The binder covered a mixed surface on a YfiR family protein from Chryseolinea, of which the sequence shown may be a single domain. Helices supplied a patch of nonpolar and aromatic side chains, with lysines at one edge and a greasy N-terminal stretch nearby.

Target sequence: MYLKFKINGCFILILLASILPMNDTLAQQRSLSDLQAAILLNAIKYIDWPDSPGNEPFVMTISGDDNLFTALEQAVQSKQKDGKKIIVSKVDVQKPDATTCDLFFLGNDALKSFEKARDVFKAKPTLFVTSKESYGKKGSALNFVIVNGKMVIEINEPVIKEGGFKVSGALLSMATIIK

Starting sequence of the 76-residue minibinder: MEDLTEKQKKFLKEVKDDFLEEIKTGGSLASAAFNFMLALRVAKDPDKAYDILASDPKVPEEYKKLLEELAEEEKQ

Co-folded model of the target and the binder:
């Protein structure tokens, strides 16, 4: 069952070939981060936050992935979440309990803080996001990875429900649901 | 011929509307690929996913070429 979903999704290899310079490893890393930023910004369009009556910006906080931070900071310039301007912030010290945000991304360089970040955001209206294989099962609300050249989006249903989030059926149709 | 449920039609409209708005606000090939994968998973048919996204004449040709390549890859 899980394998059938992955077999139908070869688009990452085609996309990488379409946007990557052939001879530049640094540009390949930047292109991967651009892809990750696009995935994240598209996915959140299909997720409803609880308690959205404020006029404040939608805040995305990034820890442990400077390339993704830079890609997101550029990509959000012309984008909104439910009519709110999107602000991207970086936290270098892996202190998630000092951060108020709508989405917290914990990058692979900061995964030693995973359990602390998970506990800080448990049952709160902050979407806790990772991009490491199998971390949806460990308790991130949203996890997206590239496995064998294919994008896999994992949604942890108990964590989503506990945080008060609602996910559109369109995104659920493409995601691996962790129960 | 068209065996889409009402739920599928609703989700596909959501994806198409998102795709067209992305194009209007600058777009990217990465965003187009994401919308294709959503449409594919909802419709369970790569040709239907292509047709739904590529049907608007305002979709740039480079986006139609990407969507066509993605649909062909899914048939292999």
């Amino acid at each position: 069952m899980y394998l059938k979903f992955k077999i139908n999704g070869c688009f990452i290899l085609i996309l990488l070939a379409s946007i990557l310079p052939m001879n530049d490893t640094l540009a390949q890393q930047r292109s991967l981060s651009d892809l990750q930023a696009a995935i994240l910004l598209n996915a959140i369009k299909y997720i409803d936050w609880p308690d959205s009556p404020g006029n404040e910006p939608f805040v995305m906080t990034i820890s442990g992935d400077d390339n993704l931070f830079t890609a997101l900071e550029q990509a959000v310039q012309s984008k909104q979440k439910d009519g709110k301007k999107i602000i991207v912030s970086k936290v270098d010290v892996q202190k998630p309990d000092a951060t108020t945000c709508d989405l917290f991304f914990l990058g692979n360089d900061a995964l030693k803080s995973f359990e602390k970040a998970r506990d800080v955001f448990k049952a709160k209206p902050t979407l806790f996001v990772t991009s490491k294989e199998s971390y949806g099962k460990k308790g991130s609300a949203l996890n997206f990875v590239i496995v064998n050249g294919k994008m896999v989006i994992e949604i942890n249903e108990p964590v989503i429900k506990e945080g008060g989030f609602k996910v559109s059926g369109a995104l659920l149709s493409m995601a691996t649901i962790i129960k | 011929m068209e065996d889409l449920t009402e739920k599928q039609k609703k989700f596909l409209k959501e994806v198409k509307d998102d795709f067209l708005e992305e194009i209007k606000t600058g777009g990217s090939l990465a965003s187009a690929a994401f919308n294709f994968m959503l449409a594919l998973r909802v419709a369970k048919d790569p040709d239907k996913a292509y047709d739904i996204l590529a049907s608007d004449p305002k979709v740039p040709e480079e986006y139609k070429k990407l969507l066509e390549e993605l649909a062909e890859e899914e048939k292999q």

Binder helix 2 lay against the nonpolar patch, helix 1 ran past target Tyr46 and Lys45, and helix 4 reached the N-terminal stretch. All structures and binding outcomes here were computed, not measured. Each design made replacements in the incumbent, the best binder so far, which was carried forward unless displaced.

## Design 1: position 73

Following Glu73→Ile, the binder was predicted to bind much more weakly. Glu73, in helix 4, had rested against target Ile14. Isoleucine might seem a natural partner there, but no reliable complex emerged, and the old contact did not explain why.

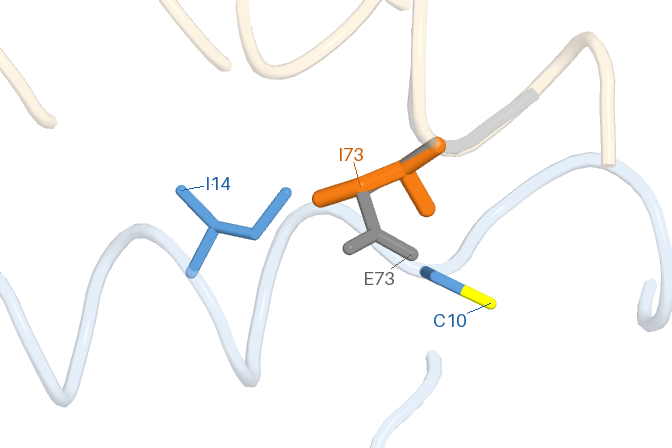
Glu73→Ile overlaid on the incumbent's pose near target Cys10 and Ile14, with the old side chain gray, the new one orange and target residues blue. Throughout, dashed lines are the polar contacts of just the one model drawn; some don't hold up in repeat predictions, and the text doesn't count them.

## Design 2: positions 31 and 38

The predicted change in binding for Ser31→Thr with Leu38→Ile was a large decrease. In helix 2, Ser31 had hydrogen-bonded to target Asn42, and Leu38 had nestled against target Tyr46, Leu171 and Met174. Both new residues branch close to the backbone, which can strain a helix, and the placement became uncertain.

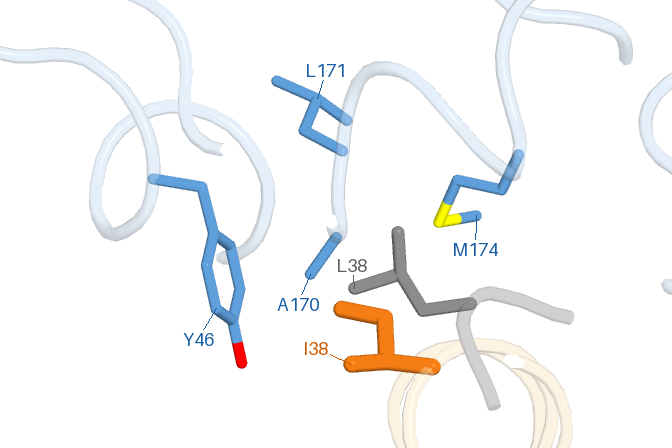
Leu38→Ile with target Tyr46, Ala170, Leu171 and Met174.

## Design 3: positions 29 and 38

Predicted binding, given Leu29→Val and Leu38→Tyr, dropped sharply. Leu29 had only grazed target Leu15, whereas Leu38 sat within the nonpolar patch. Tyrosine may have been too bulky there, but the paired changes and unresolved pose left the cause open.

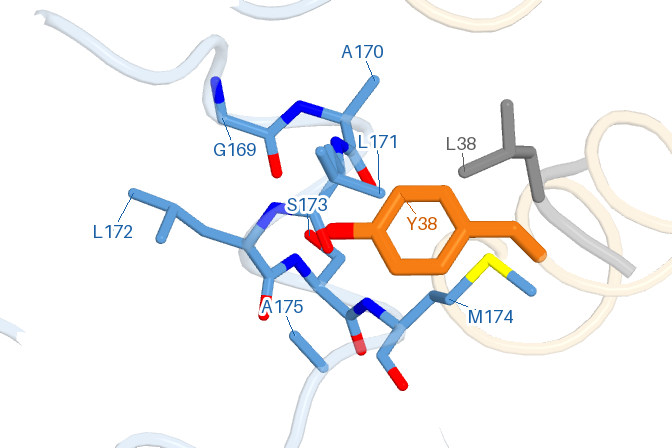
Leu38→Tyr overlaid on the incumbent's pose beside target Ala170, Leu171 and Met174.

## Design 4: positions 65 and 74

Lys65→Glu and Glu74→Ala were examined together, and greatly diminished predicted binding. In helix 4, Lys65 had made no lasting contact, and Glu74 had merely brushed target Ile7 and Gly9. Such sparse contacts did not account for the loss of a defined pose.

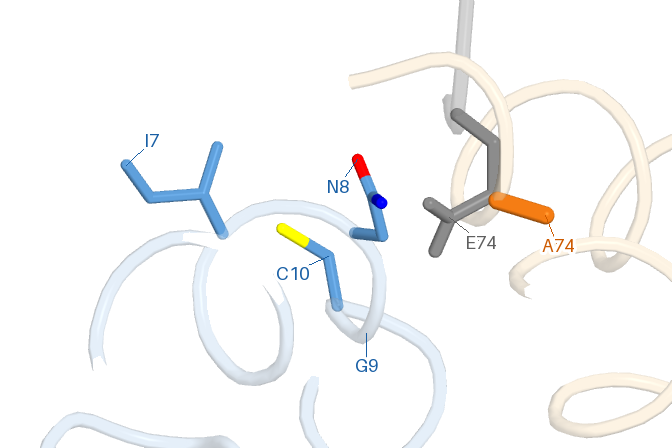
Glu74→Ala overlaid on the incumbent's pose near target Ile7 and Gly9.

## Design 5: positions 38 and 40

Leu38→Trp with Leu40→Met, set against the incumbent, left the incumbent far ahead in predicted binding. Leu40 had no persistent target partner. Tryptophan may have overfilled the space beside target Tyr46 and Met174, although no dependable structure was available to show this.

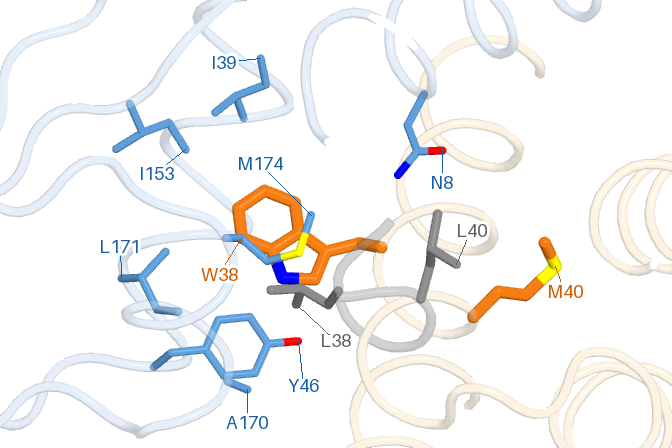
Leu38→Trp and Leu40→Met with target Tyr46, Leu171 and Met174.

## Design 6: positions 31 and 69

Following Ser31→Arg and Glu69→Ile, much weaker binding was predicted, with no settled pose. Glu69, in helix 4, had not engaged the target. A long, positive arginine could plausibly have disrupted the serine's hydrogen bond to target Asn42, but it was not tested alone.

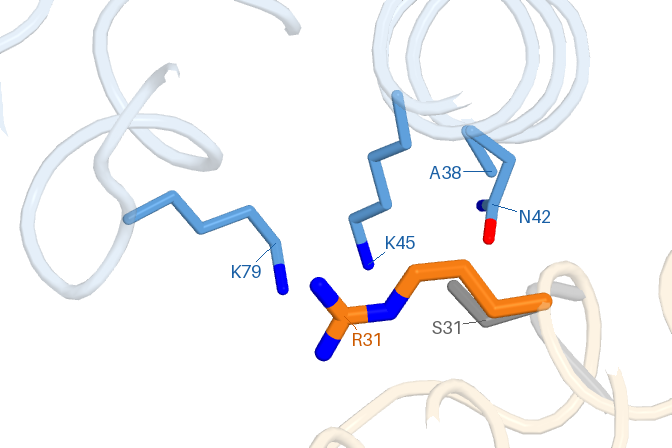
Ser31→Arg overlaid on the incumbent's pose near target Asn42, Lys45 and Lys79.

## Design 7: positions 40 and 41

For Leu40→Tyr with Arg41→Asn, the computed change in binding was a steep decrease. Arg41 had lain against target Ser173 and Met174, while its helix 2 neighbour Leu40 made no regular contact. The variant could not be placed reliably.

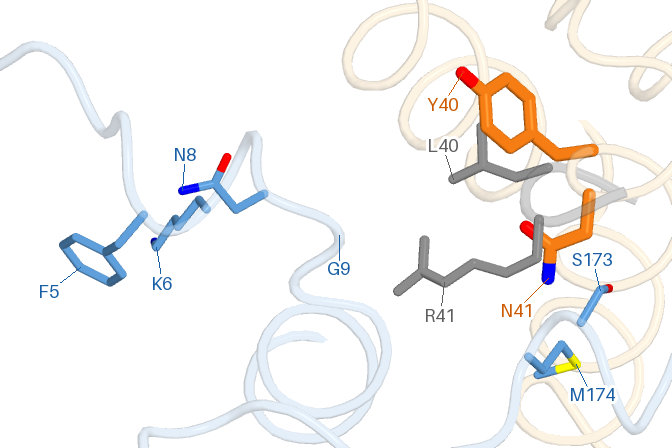
Arg41→Asn and Leu40→Tyr with target Asn8, Ser173 and Met174.

## Design 8: position 41

Predicted binding, given Arg41→Asn alone, rose. Asparagine kept the contact with target Met174 but not with Ser173, so no added contact explained the gain. A short, neutral side chain may have suited this uncharged spot better. The result also implicated Tyr40 in the setback of design 7. This variant became the incumbent.

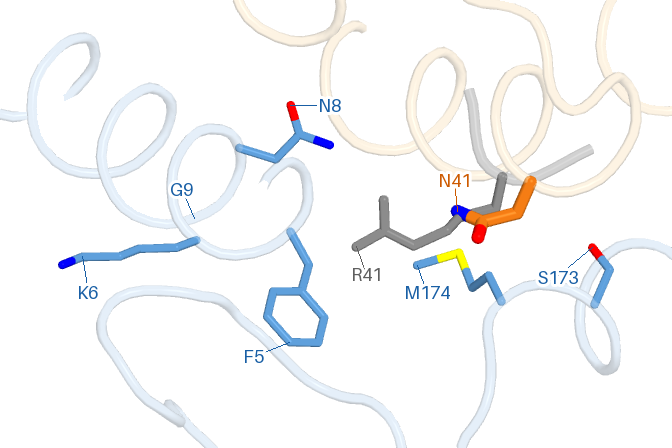
Arg41→Asn with target Asn8, Ser173 and Met174.

## Design 9: position 38

Examined by itself, Leu38→Ile greatly diminished predicted binding. Isoleucine still met target Tyr46 and Met174 but exchanged Leu171 for Ala170, and the binder shifted. Binder Phe11 left target Gly169 and, along with binder Phe34, gained contact with Tyr46, while binder Met37 reached target Ile12. Binder Glu14 lost both its packing on Tyr46 and its hydrogen bond to target Ser168. In this setting, a small change of shape apparently unseated helix 1.

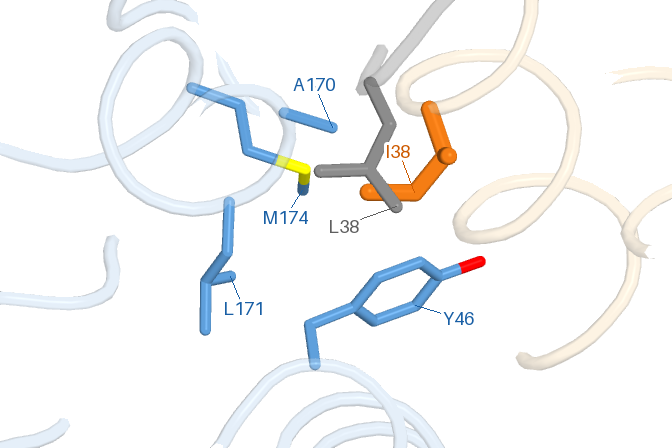
Leu38→Ile with target Tyr46, Ala170, Leu171 and Met174.

## Design 10: positions 30 and 34

Between Ala30→Ile with Phe34→Gly and the incumbent, the predicted advantage lay heavily with the incumbent. Ala30 had lightly touched target Leu35 and Ala38. Phe34 had spread its ring across target Ile39, Asn42, Ala43, Ile153 and Met174. Glycine removed that ring and tends to loosen helices, a likely but unisolated reason why no clear pose formed.

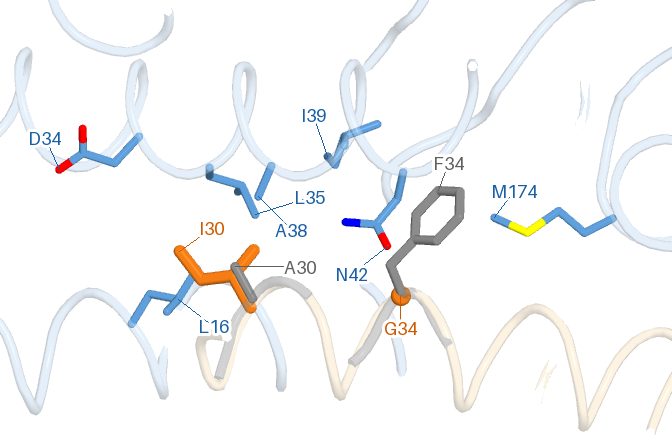
Phe34→Gly and Ala30→Ile overlaid on the incumbent's pose among target Leu35, Ile39, Asn42 and Met174.

## Design 11: positions 11 and 15

Following Phe11→Ile and Val15→Ile in helix 1, the binder was expected to bind far more weakly. Position 11 kept target Ala170 but lost Gly169, and position 15 went from packing against target Tyr46 to skimming it and Ala170. Binder Ala30 gained target Leu35, but binder Glu14 and Asp18 lost their packing on Tyr46, and the Glu14 hydrogen bond to target Ser168 disappeared. As in design 9, the decline accompanied disruption around Glu14.

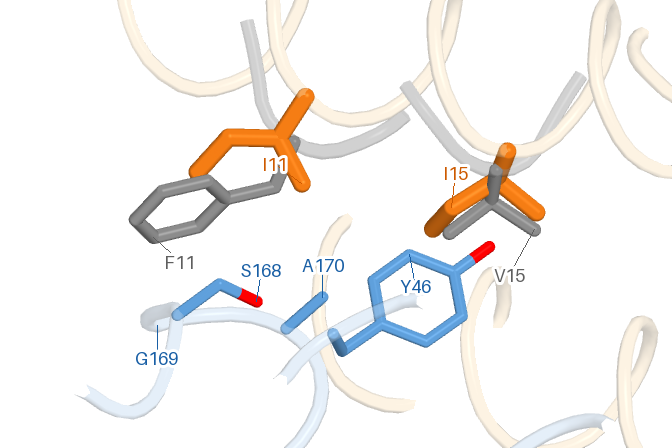
Phe11→Ile and Val15→Ile with target Tyr46, Ser168, Gly169 and Ala170.

## Design 12: positions 22 and 44

The modelled change in binding for Glu22→Leu with Lys44→Ala was a large decrease. Glu22, in helix 1, had formed salt bridges with target Lys45 and Lys79, which leucine cannot make. Lys44, in a loop, had only brushed target Ser173. Lost charge pairing was thus the likelier cause, though the pose was undetermined.

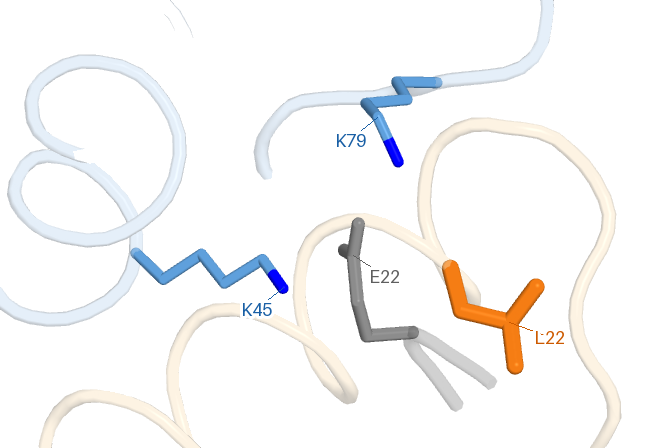
Glu22→Leu overlaid on the incumbent's pose beside target Lys45 and Lys79.

## Design 13: positions 41 and 44

Expected binding, given Asn41→Tyr and Lys44→Ser, fell steeply, and no trustworthy pose remained. Asn41 had sat against target Met174. A bulky ring faring poorly there would fit the earlier gain from shortening arginine, but the loop replacement could also have contributed.

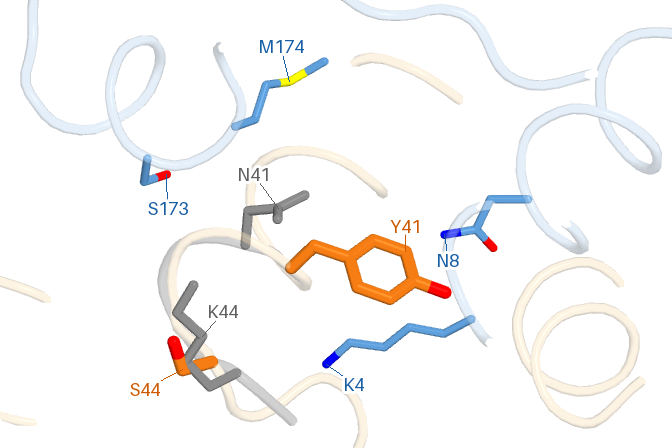
Asn41→Tyr and Lys44→Ser overlaid on the incumbent's pose near target Ser173 and Met174.

## Design 14: positions 22 and 70

Glu22→Arg and Leu70→Ile, examined together, severely diminished predicted binding. Arginine put a positive charge where glutamate had paired with target Lys45 and Lys79, so repulsion was plausible. Leu70, in helix 4, had leaned on target Phe11, and without a reliable structure its share could not be judged.

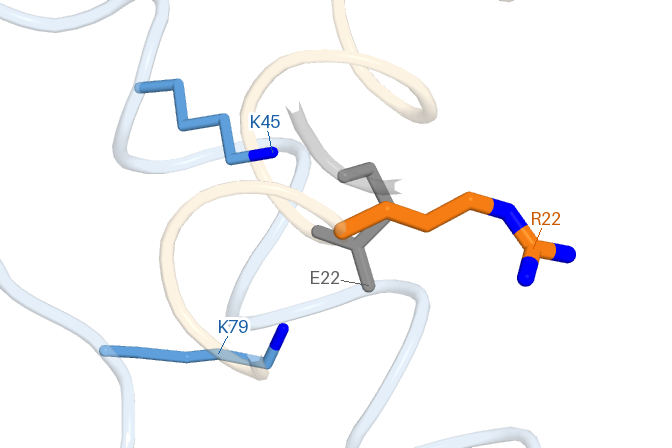
Glu22→Arg overlaid on the incumbent's pose beside target Lys45 and Lys79.

## Design 15: position 37

Met37→Gly against the incumbent gave the incumbent a wide lead in predicted binding. Met37 had packed against target Met174, and without it the binder found no definite position. Glycine probably cost both nonpolar contact and stability in helix 2.

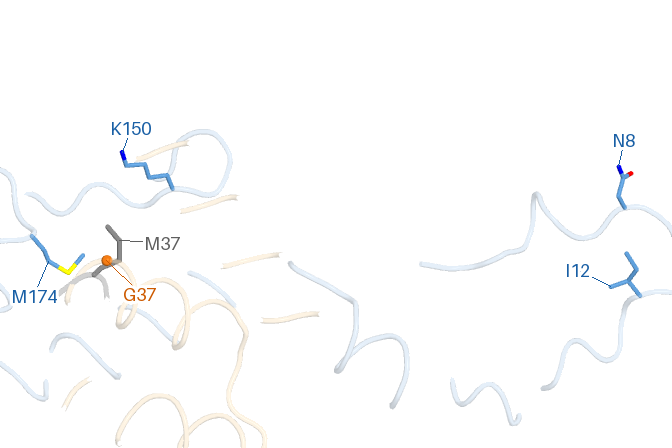
Met37→Gly with target Ile12 and Met174.

## Design 16: positions 22 and 29

Following Glu22→Phe and Leu29→Arg, predicted binding was much weaker and the pose unclear. Phenylalanine could not pair with target Lys45 and Lys79, while arginine introduced charge where Leu29 had grazed target Ile19. Every design that removed Glu22 had fared badly, though always with a second replacement.

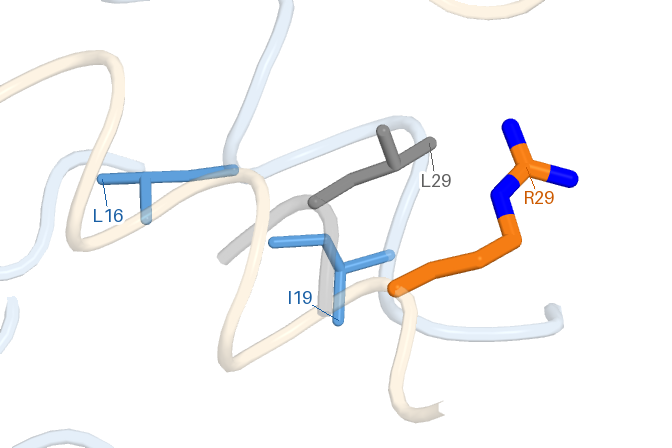
Leu29→Arg with target Leu16 and Ile19.

## Design 17: position 30

For Ala30→Ser, the predicted change in binding was a large decrease, with no convincing placement. Ala30 had made only faint contact with target Leu35 and Ala38. A hydroxyl may have suited those nonpolar neighbours poorly, but the contacts hardly explained so large an effect.

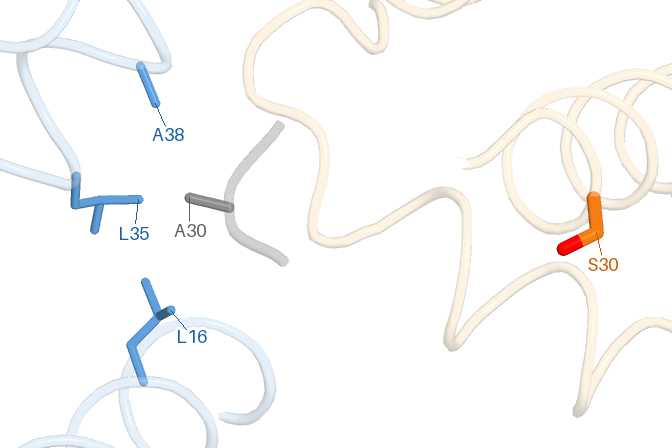
Ala30→Ser overlaid on the incumbent's pose near target Leu16, Leu35 and Ala38.

## Design 18: positions 11 and 38

Predicted binding, given Phe11→Asp and Leu38→Ile, rose. Asp11 lay against target Gly169 and Ala170, as phenylalanine had, and Ile38 met target Tyr46, Ala170 and Met174. Binder Glu14 kept its contacts with target Tyr46 and Ser168. Since this variant differed from design 9 only at position 11, aspartate rescued the Ile38 binder, perhaps because its smaller side chain let helix 1 stay seated. Asp11 was never tested with Leu38. This variant became the incumbent.

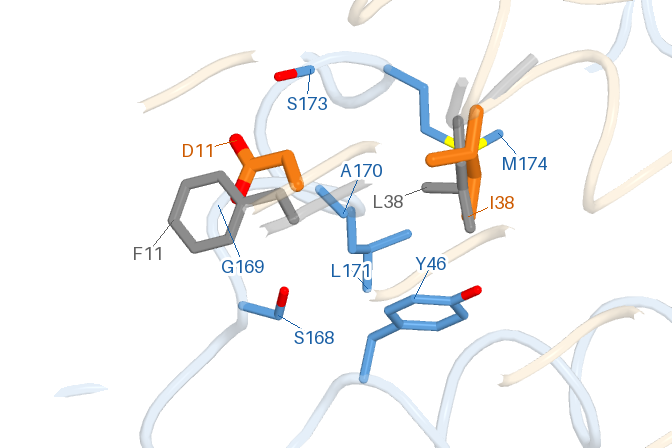
Leu38→Ile and Phe11→Asp with target Tyr46, Ser168, Gly169, Ala170 and Met174.

## What the predictions favored

Design 18 was the best overall, carrying Phe11→Asp, Leu38→Ile and Arg41→Asn. Its interface was modelled with confidence, and its predicted binding far exceeded that of the starting design.

Final sequence: MEDLTEKQKKDLKEVKDDFLEEIKTGGSLASAAFNFMIALNVAKDPDKAYDILASDPKVPEEYKKLLEELAEEEKQ

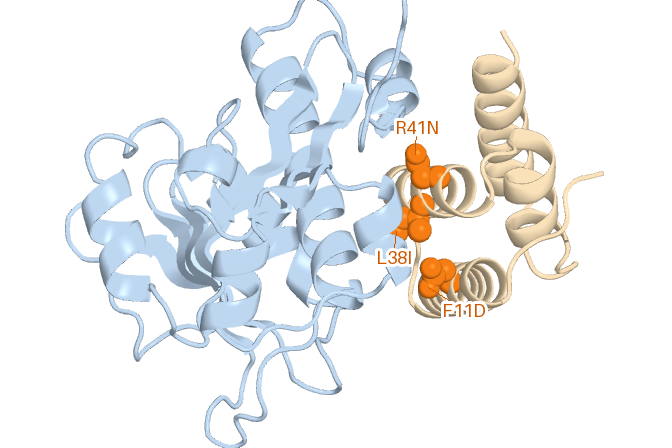
The final complex, with the target pale blue, the binder pale orange and side chains that differ from the start as orange spheres.

The predictions favored a nonpolar face on binder helix 2: an aromatic Phe34 over target Ile39 and Ile153, Met37 against target Met174, and a medium-sized aliphatic residue at 38 beside target Tyr46. Isoleucine served at 38 only alongside Asp11. Around that face, the favored design had a small Ala30, Ser31 hydrogen-bonded to target Asn42, and a short, neutral Asn41.

On helix 1, the models favored acidic side chains, with Glu14 bonded to target Ser168, Asp18 to target Lys45 and Tyr46, and Glu22 to target Lys45 and Lys79. The changes to avoid, though many were tested only in pairs, were loss of the charge at 22, glycine at 34 or 37, aromatic bulk at 38, 40 or 41, serine at 30, isoleucine at 73, and anything that pulled Glu14 away from the target.